User: The target is the periplasmic hemin-binding protein of Enterobacteriaceae.

Target sequence: MLFILSHGGMNTLVAGQHTAADGAIRAAGLQNAMQGFDHYRAMSQEGVAASQADLVVISADGLKGMGGEAGLWKLPGLAQTPAGRHKQLLTIDDMALLGFGPRTPQAIIALRNKAEQLP

Starting minibinder: SRRIDRLYKKAEKNYKRFWRRIERIAKKAGGPSEKASKLIIKVLAAMDKQAAENAKIQKKLQKELQ

The predicted pose of the binder on its target:
């Protein structure tokens, strides 16, 4: 799965290894599509397409800021991934994945449950 | 428990502080830029470190409560 971090006025970022989002993905028993780099990196068409991500994870605020699901699926490279072809999206609270909070365990369960539902 | 609740309140405070810093960097840049992205990535790395430390504290506190 691919975690996208978006907030108004900044480049769209993707979560690499050793991020809180990567930690949550691993805790769910899943694989981060962003391999081979640490921390966050600017989203690139080539990197996203090569990732072959099967699920996109983003916050509700991040999704709203890019114009909803229609705007999300227009991001460079996503159409060339299984997630983009099948429109597989999960919204999760930013604090639960980026920080630490009472909803972090629920976020990990939600990642696991969504992944089990993927084609 | 009151100790876990205090940890969550501190974590929320720190999270909001990091996000305000990110928002200021983005606003000053006036849009996407490589310089702003590098600064924001550094702030996110600090958030990641704090989140990892808080997760360790929670594990310890939950073990003590059980």
């Amino acid at each position: 799965m691919l975690f996208i971090l978006s907030h108004g006025g900044m480049n769209t970022l993707v979560a690499g290894q050793h991020t809180a989002a990567d930690g949550a993905i691993r805790a769910a028993g899943l694989q981060n599509a962003m391999q081979g780099f640490d921390h966050y990196r600017a989203m690139s068409q080539e990197g996203v397409a090569a990732s072959q991500a099967d699920l996109v994870v983003i916050s509700a605020d991040g999704l709203k800021g890019m114009g909803g699901e229609a705007g999300l699926w227009k991001l460079p490279g996503l159409a060339q991934t299984p997630a983009g072809r099948h429109k597989q999206l999960l919204t999760i609270d930013d604090m639960a994945l980026l920080g630490f909070g009472p909803r972090t365990p629920q976020a990990i369960i939600a990642l696991r449950n969504k992944a089990e539902q993927l084609p | 428990s009151r100790r876990i609740d205090r940890l969550y309140k501190k974590a929320e405070k720190n999270y909001k502080r990091f996000w305000r810093r990110i928002e200021r960097i983005a606003k000053k840049a006036g849009g996407p830029s490589e310089k702003a992205s590098k600064l924001i990535i550094k702030v996110l790395a600090a958030m990641d470190k704090q989140a990892a430390e808080n997760a360790k504290i929670q594990k310890k506190l939950q073990k003590e409560l059980q």

Reply: All structures and outcomes here are computed predictions, unverified by measurement.

User: What is the expected effect on binding of leucine in place of both Ala26 and Gly31, and alanine in place of Leu44?

Reply: It is expected to diminish greatly, so the starting design remains the reference. There, Ala26 and loop residue Gly31 lie by the target's Gly9, while Leu44, in the second helix, rests on the target's Leu5 and Tyr40. The edited binder cannot be placed reliably. Crowding near Gly9 or a cavity at position 44 could be responsible.

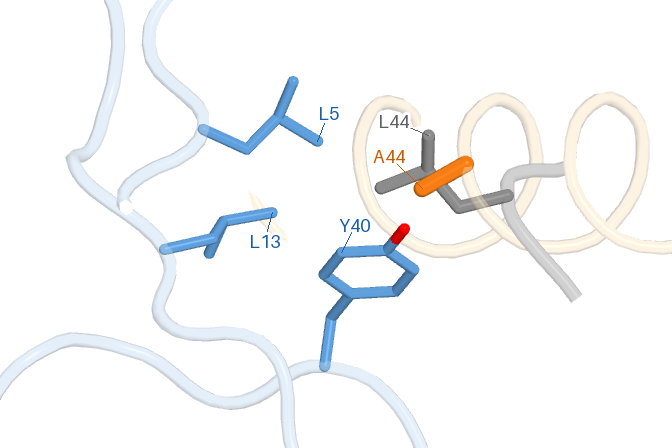
Alanine in place of Leu44 by Leu5, Leu13 and Tyr40, with the old side chain gray, the new orange and target residues blue. Each close-up shows one of several predicted models, with close polar atoms joined by dashes; the text goes by what most predictions agree on, which may be fewer bonds.

User: Could phenylalanine in place of Tyr15 and isoleucine in place of Ala45 give a tighter hold?

Reply: Yes, a tighter hold is predicted, and this becomes the reference. In the first helix, Phe15 keeps tyrosine's contacts with the target's Asp94 and Met95 and adds Leu98 and Gly99, a largely nonpolar patch. Ile45 offers the target's His39 more surface than alanine does. The binder's Asp48 also gains a hydrogen bond to the target's Tyr40. Either edit could account for the gain.

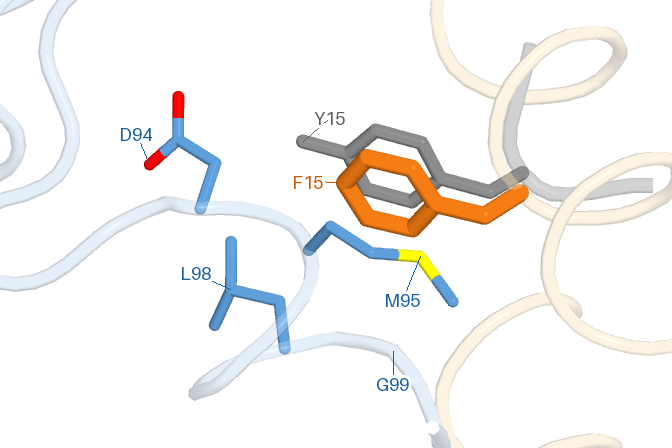
Phenylalanine in place of Tyr15, by the target's Asp94, Met95, Leu98 and Gly99.

User: Weaker or stronger: threonine in place of Ile41 and glutamate in place of Asp48?

Reply: Much weaker in the model, with no dependable bound arrangement, so the reference stays. Ile41 normally covers the target's Leu13 and Tyr40, while Asp48 hydrogen-bonds to Tyr40 and the target's Ala20 backbone. Threonine may cover too little, or the longer glutamate may overshoot its partners.

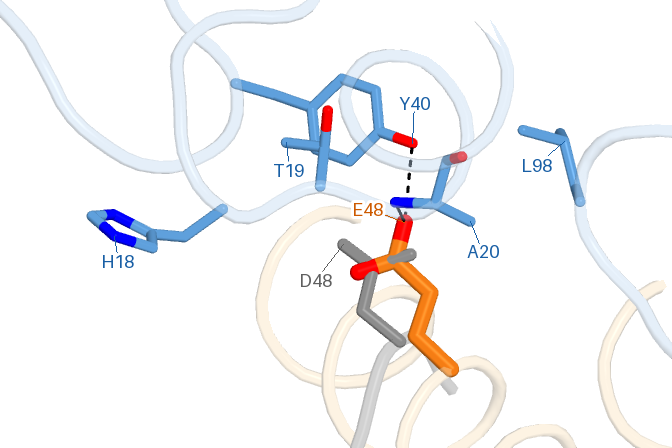
Glutamate in place of Asp48, by the target's Thr19, Ala20 and Tyr40.

User: What should leucine in place of Tyr8 and asparagine in place of Ala51 do?

Reply: They are expected to have little effect, and neither is kept. Leu8 meets the same target loop as tyrosine, Phe100 through Pro102, suggesting that a ring is optional. Where Ala51 only grazes the target, Asn51 touches its Phe100 and hydrogen-bonds to its Leu98 backbone, perhaps merely repaying the cost of shedding water.

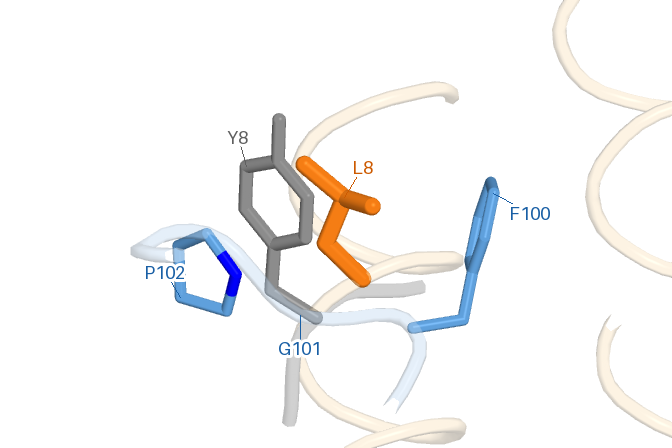
Leucine in place of Tyr8, by the target's Phe100, Gly101 and Pro102.

User: Could aspartate in place of Ser37 and glutamine in place of Met47 tighten the hold?

Reply: Yes, the model predicts a tighter hold, making this the reference. Asp37 preserves serine's hydrogen bond to the target's Asn11 and fits more closely against it. Gln47 trades methionine's nonpolar contact with the target's Leu98 for a hydrogen bond to its backbone. The binder's Trp19 also gains one to the target's Asp94. These polar pairings plausibly help, though their shares are unknown.

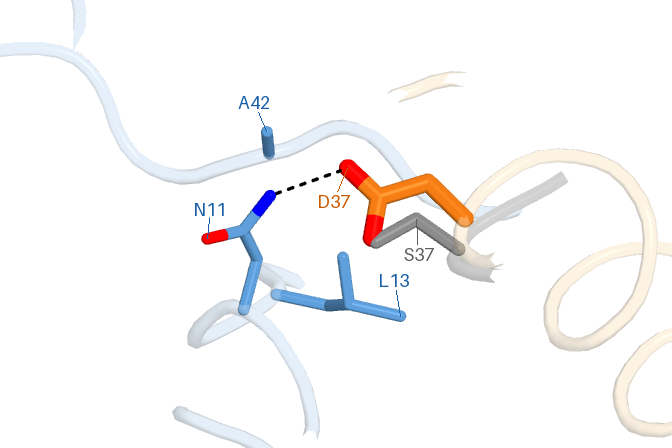
Aspartate in place of Ser37, by the target's Asn11, Leu13 and Ala42.

User: Weaker or stronger: tyrosine in place of both Phe15 and Ser33?

Reply: Weaker, as predicted here, so both are dropped. Tyr15 adds hydrogen bonds to the target's Asp94 and Met95 backbone, but the binder's Trp19 loses its bond to Asp94. In the binder's loop, Ser33 brushes the target's Asn11, whereas Tyr33 finds no lasting partner, and neighboring Pro32 leaves the target's Met10. Those losses may outweigh the new bonds.

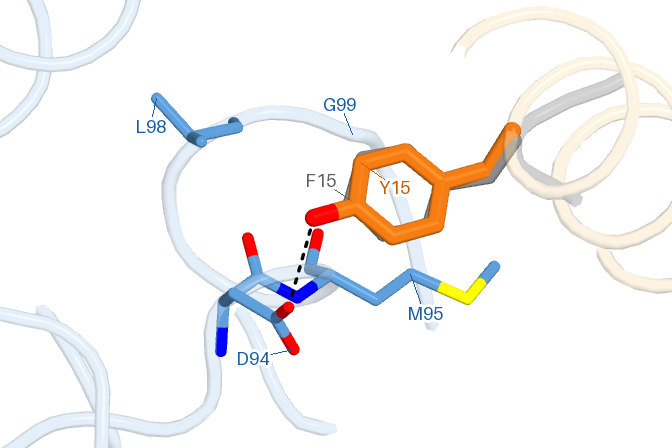
Tyrosine in place of Phe15, by the target's Asp94, Met95, Leu98 and Gly99.

User: What is expected from tyrosine in place of Phe15 with glutamate in place of Gln58?

Reply: Essentially no change in predicted binding, and the reference stands. Tyr15 again bonds to the target's Asp94 while the binder's Trp19 lets go, possibly an even trade. Glu58 lies against the target's Phe100 as glutamine does. This hints that Tyr33 contributes to the previous step's decline.

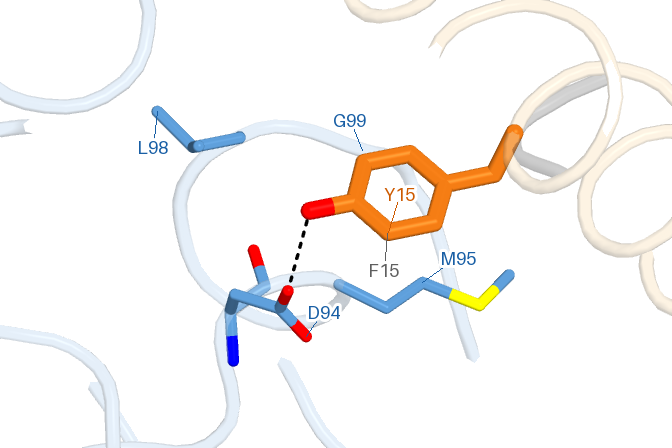
Tyrosine in place of Phe15, with the target's Asp94, Met95, Leu98 and Gly99.

User: Could glutamine in place of Ala26 and asparagine in place of Gly31 give a tighter hold?

Reply: No, the modelled hold stays similar, and neither is retained. Position 26 shifts its contact from the target's Gly9 to Met10, while Asn31 loses glycine's faint touch on Gly9. The binder's Pro32 also slips off the target's Met10 and Asn11. There seems to be room for a longer side chain at 26, although this pair gains nothing overall.

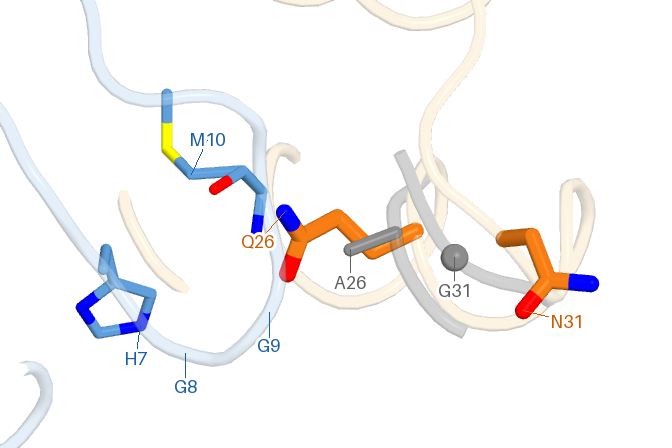
Glutamine in place of Ala26 and asparagine in place of Gly31, by the target's His7 through Met10.

User: Weaker or stronger: glycine in place of Ala26 and methionine in place of Ile40?

Reply: Predicted weaker, so the reference is unchanged. Without alanine's methyl group, position 26 hardly reaches the target's Gly9, and glycine tends to destabilize helices. Met40 meets the target's Met10 as isoleucine does, but the binder's Pro32 loses that contact. Looser packing around this target loop is a plausible cause.

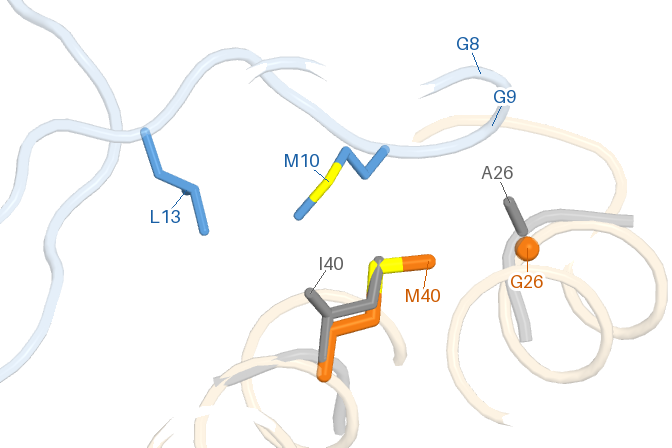
Methionine in place of Ile40 and glycine in place of Ala26, by the target's Gly9, Met10 and Leu13.

User: How should leucine in place of Phe15 and tyrosine in place of Trp19 affect binding?

Reply: They are expected to diminish it sharply and are discarded. Leu15 keeps phenylalanine's other contacts but misses the target's Asp94. Tyr19 still touches the target's His7 and bonds to Asp94, yet lacks tryptophan's reach to Leu5. The binder's Leu7 also leaves the target's Phe100. Shrinking both neighboring aromatics may leave this surface underfilled.

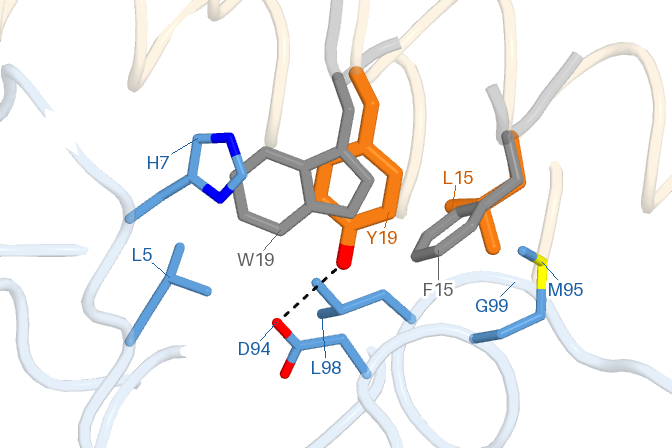
Leucine in place of Phe15 and tyrosine in place of Trp19, by the target's Leu5, His7, Asp94 and Leu98.

User: Could isoleucine in place of Ala26 and valine in place of Ala51 tighten the hold?

Reply: Yes, the computed hold is tighter, and this is the new reference. Ile26 extends beyond the target's Gly9 to His7 and Met10. Val51 settles against the target's Ala20, Gly99 and Phe100, where alanine makes only glancing contact. Together, the larger nonpolar side chains probably fill spare space, even though the binder's Asp48 loses its bond to the target's Tyr40.

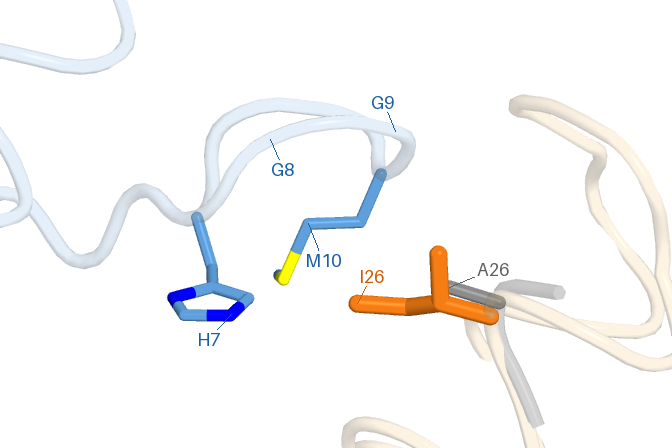
Isoleucine in place of Ala26, by the target's His7, Gly8, Gly9 and Met10.

User: Weaker or stronger: asparagine in place of Glu12 and glutamine in place of Glu23?

Reply: Weaker by prediction, so neither carries forward. Position 12 only skims the target's Met95 either way. Glu23 hydrogen-bonds to the target's His7, while neutral Gln23 scarcely reaches it, suggesting that a carboxylate suits this histidine. The binder's Trp19 also loses its bond to the target's Asp94.

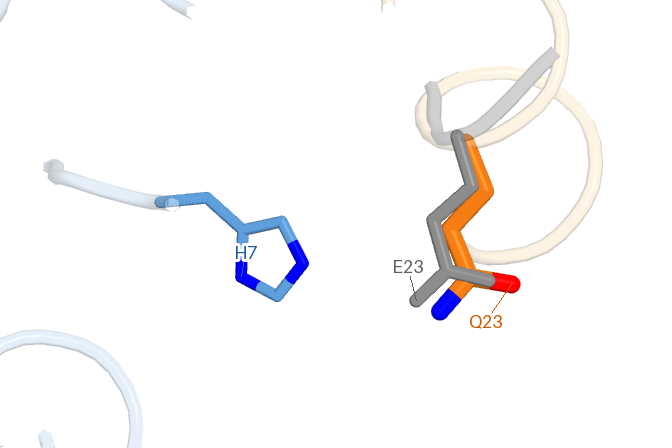
Glutamine in place of Glu23, by the target's His7.

User: What is the expected effect of aspartate in place of Glu23, arginine in place of Glu53 and methionine in place of Gln58?

Reply: They are expected to enhance binding, and all enter the reference. The shorter Asp23 retains the charge and the hydrogen bond to the target's His7. Met58 presents a less polar side chain than glutamine to the target's Phe100, which may suit that ring. Position 53 has no persistent target contact before or after. The contacts do not single out a cause.

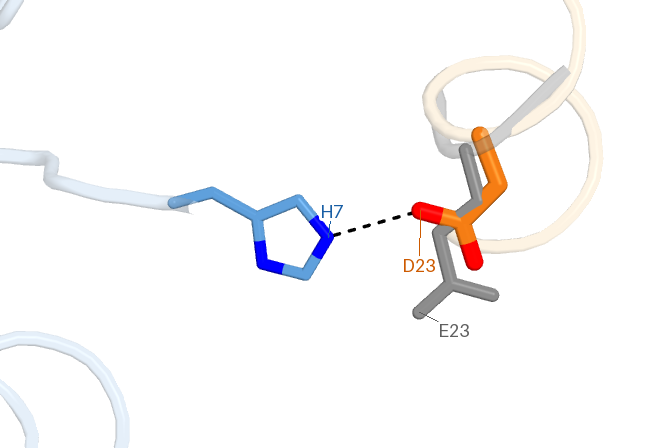
Aspartate in place of Glu23, by the target's His7.

User: Could arginine in place of Lys13 and phenylalanine in place of Trp19 give a tighter hold?

Reply: No, a looser hold is predicted, and the reference stays. Position 13 remains off the interface. Phe19 touches the target's His7 and Asp94 but lacks the ring NH with which tryptophan bonds to Asp94. The binder's Ile26 and Pro32 also lose the target's Gly9. Position 19 is the likelier cause.

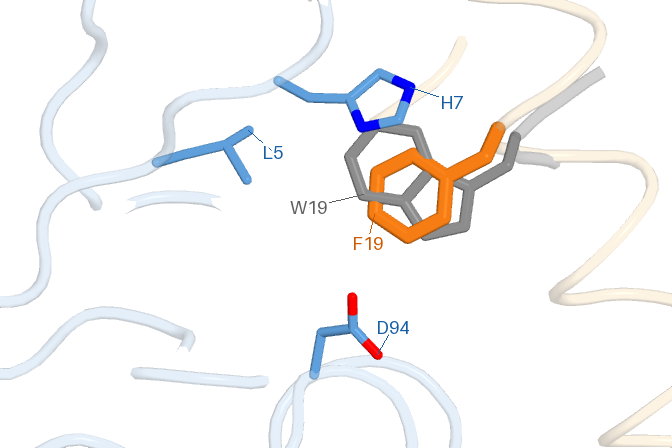
Phenylalanine in place of Trp19, by the target's Leu5, His7 and Asp94.

User: Weaker or stronger: glutamine in place of Trp19 and isoleucine in place of Gln47?

Reply: Weaker in the model, so both are set aside. Gln19 gives up tryptophan's contact with the target's His7 and only brushes Asp94. Ile47 has no polar group to continue glutamine's bond to the target's Leu98 backbone, and hardly touches that residue. Either loss could matter.

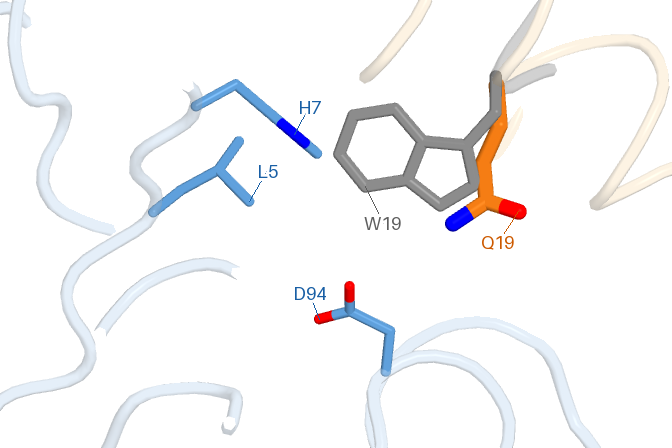
Glutamine in place of Trp19, by the target's Leu5, His7 and Asp94.

User: What should glutamate in place of Leu7 and tyrosine in place of Phe15 do to binding?

Reply: They are expected to diminish it, leaving the reference as it is. Leu7 lies against the target's Phe100, but charged Glu7 makes no stable contact. Tyr15 covers the same patch as phenylalanine, this time without hydrogen bonds. Since Tyr15 appears tolerable in an earlier step, suspicion falls mainly on Glu7.

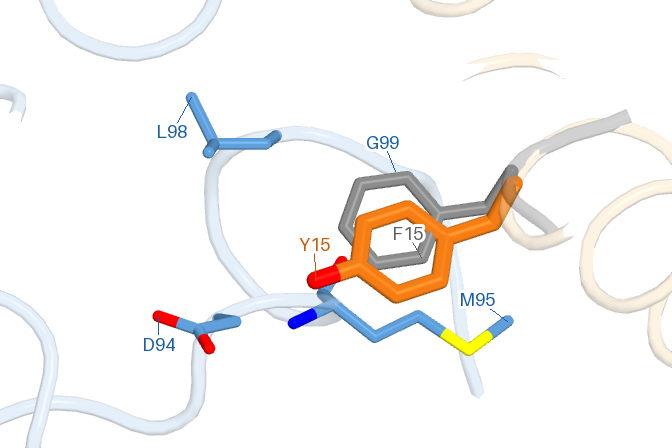
Tyrosine in place of Phe15, beside the target's Asp94, Met95, Leu98 and Gly99.

User: Which design is best overall?

Reply: The current reference, predicted to bind far better than the start, with a confidently modelled interface. It carries Phe15, Asp23, Ile26, Asp37, Ile45, Gln47, Val51, Arg53 and Met58.

Final sequence: SRRIDRLYKKAEKNFKRFWRRIDRIIKKAGGPSEKADKLIIKVLIAQDKQVARNAKIMKKLQKELQ

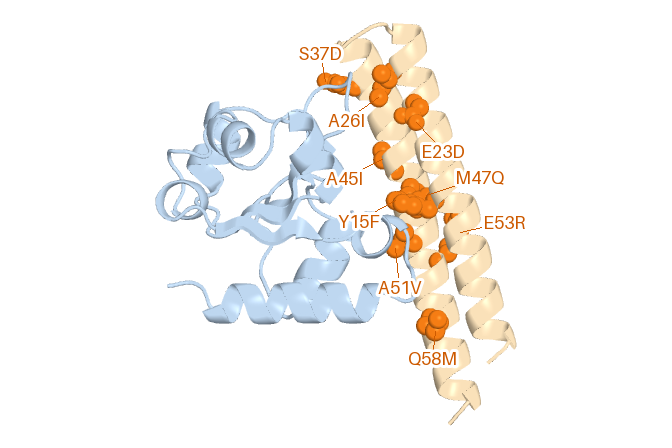
The final complex, with the target pale blue, the binder pale orange and side chains differing from the start as orange spheres.

User: What does this target want from a binder?

Reply: The predictions favor nonpolar cover: binder Leu7, Val51 and Met58 around target Phe100, binder Phe15 over target Met95 and Leu98, and binder Ile26 against target Gly9 and Met10. The binder's Ile41, Leu44 and Ile45 cover the target's Leu5, His39 and Tyr40 between them. Binder position 8 appears to accept tyrosine or leucine.

They also favor specific polar pairs, binder first: Trp19 with Asp94, an acid at 23 with His7, Asp37 with Asn11, and Gln47 and Asp48 with the Leu98 and Ala20 backbones respectively.

In the binder, they argue against replacing Trp19, shrinking Phe15, Ile41 or Leu44, lengthening Asp48, neutralizing position 23, or placing glutamate at 7, glycine at 26 or bulky hydrophobic residues at loop positions 31 and 33. Every step combines edits, so these individual preferences remain inferences.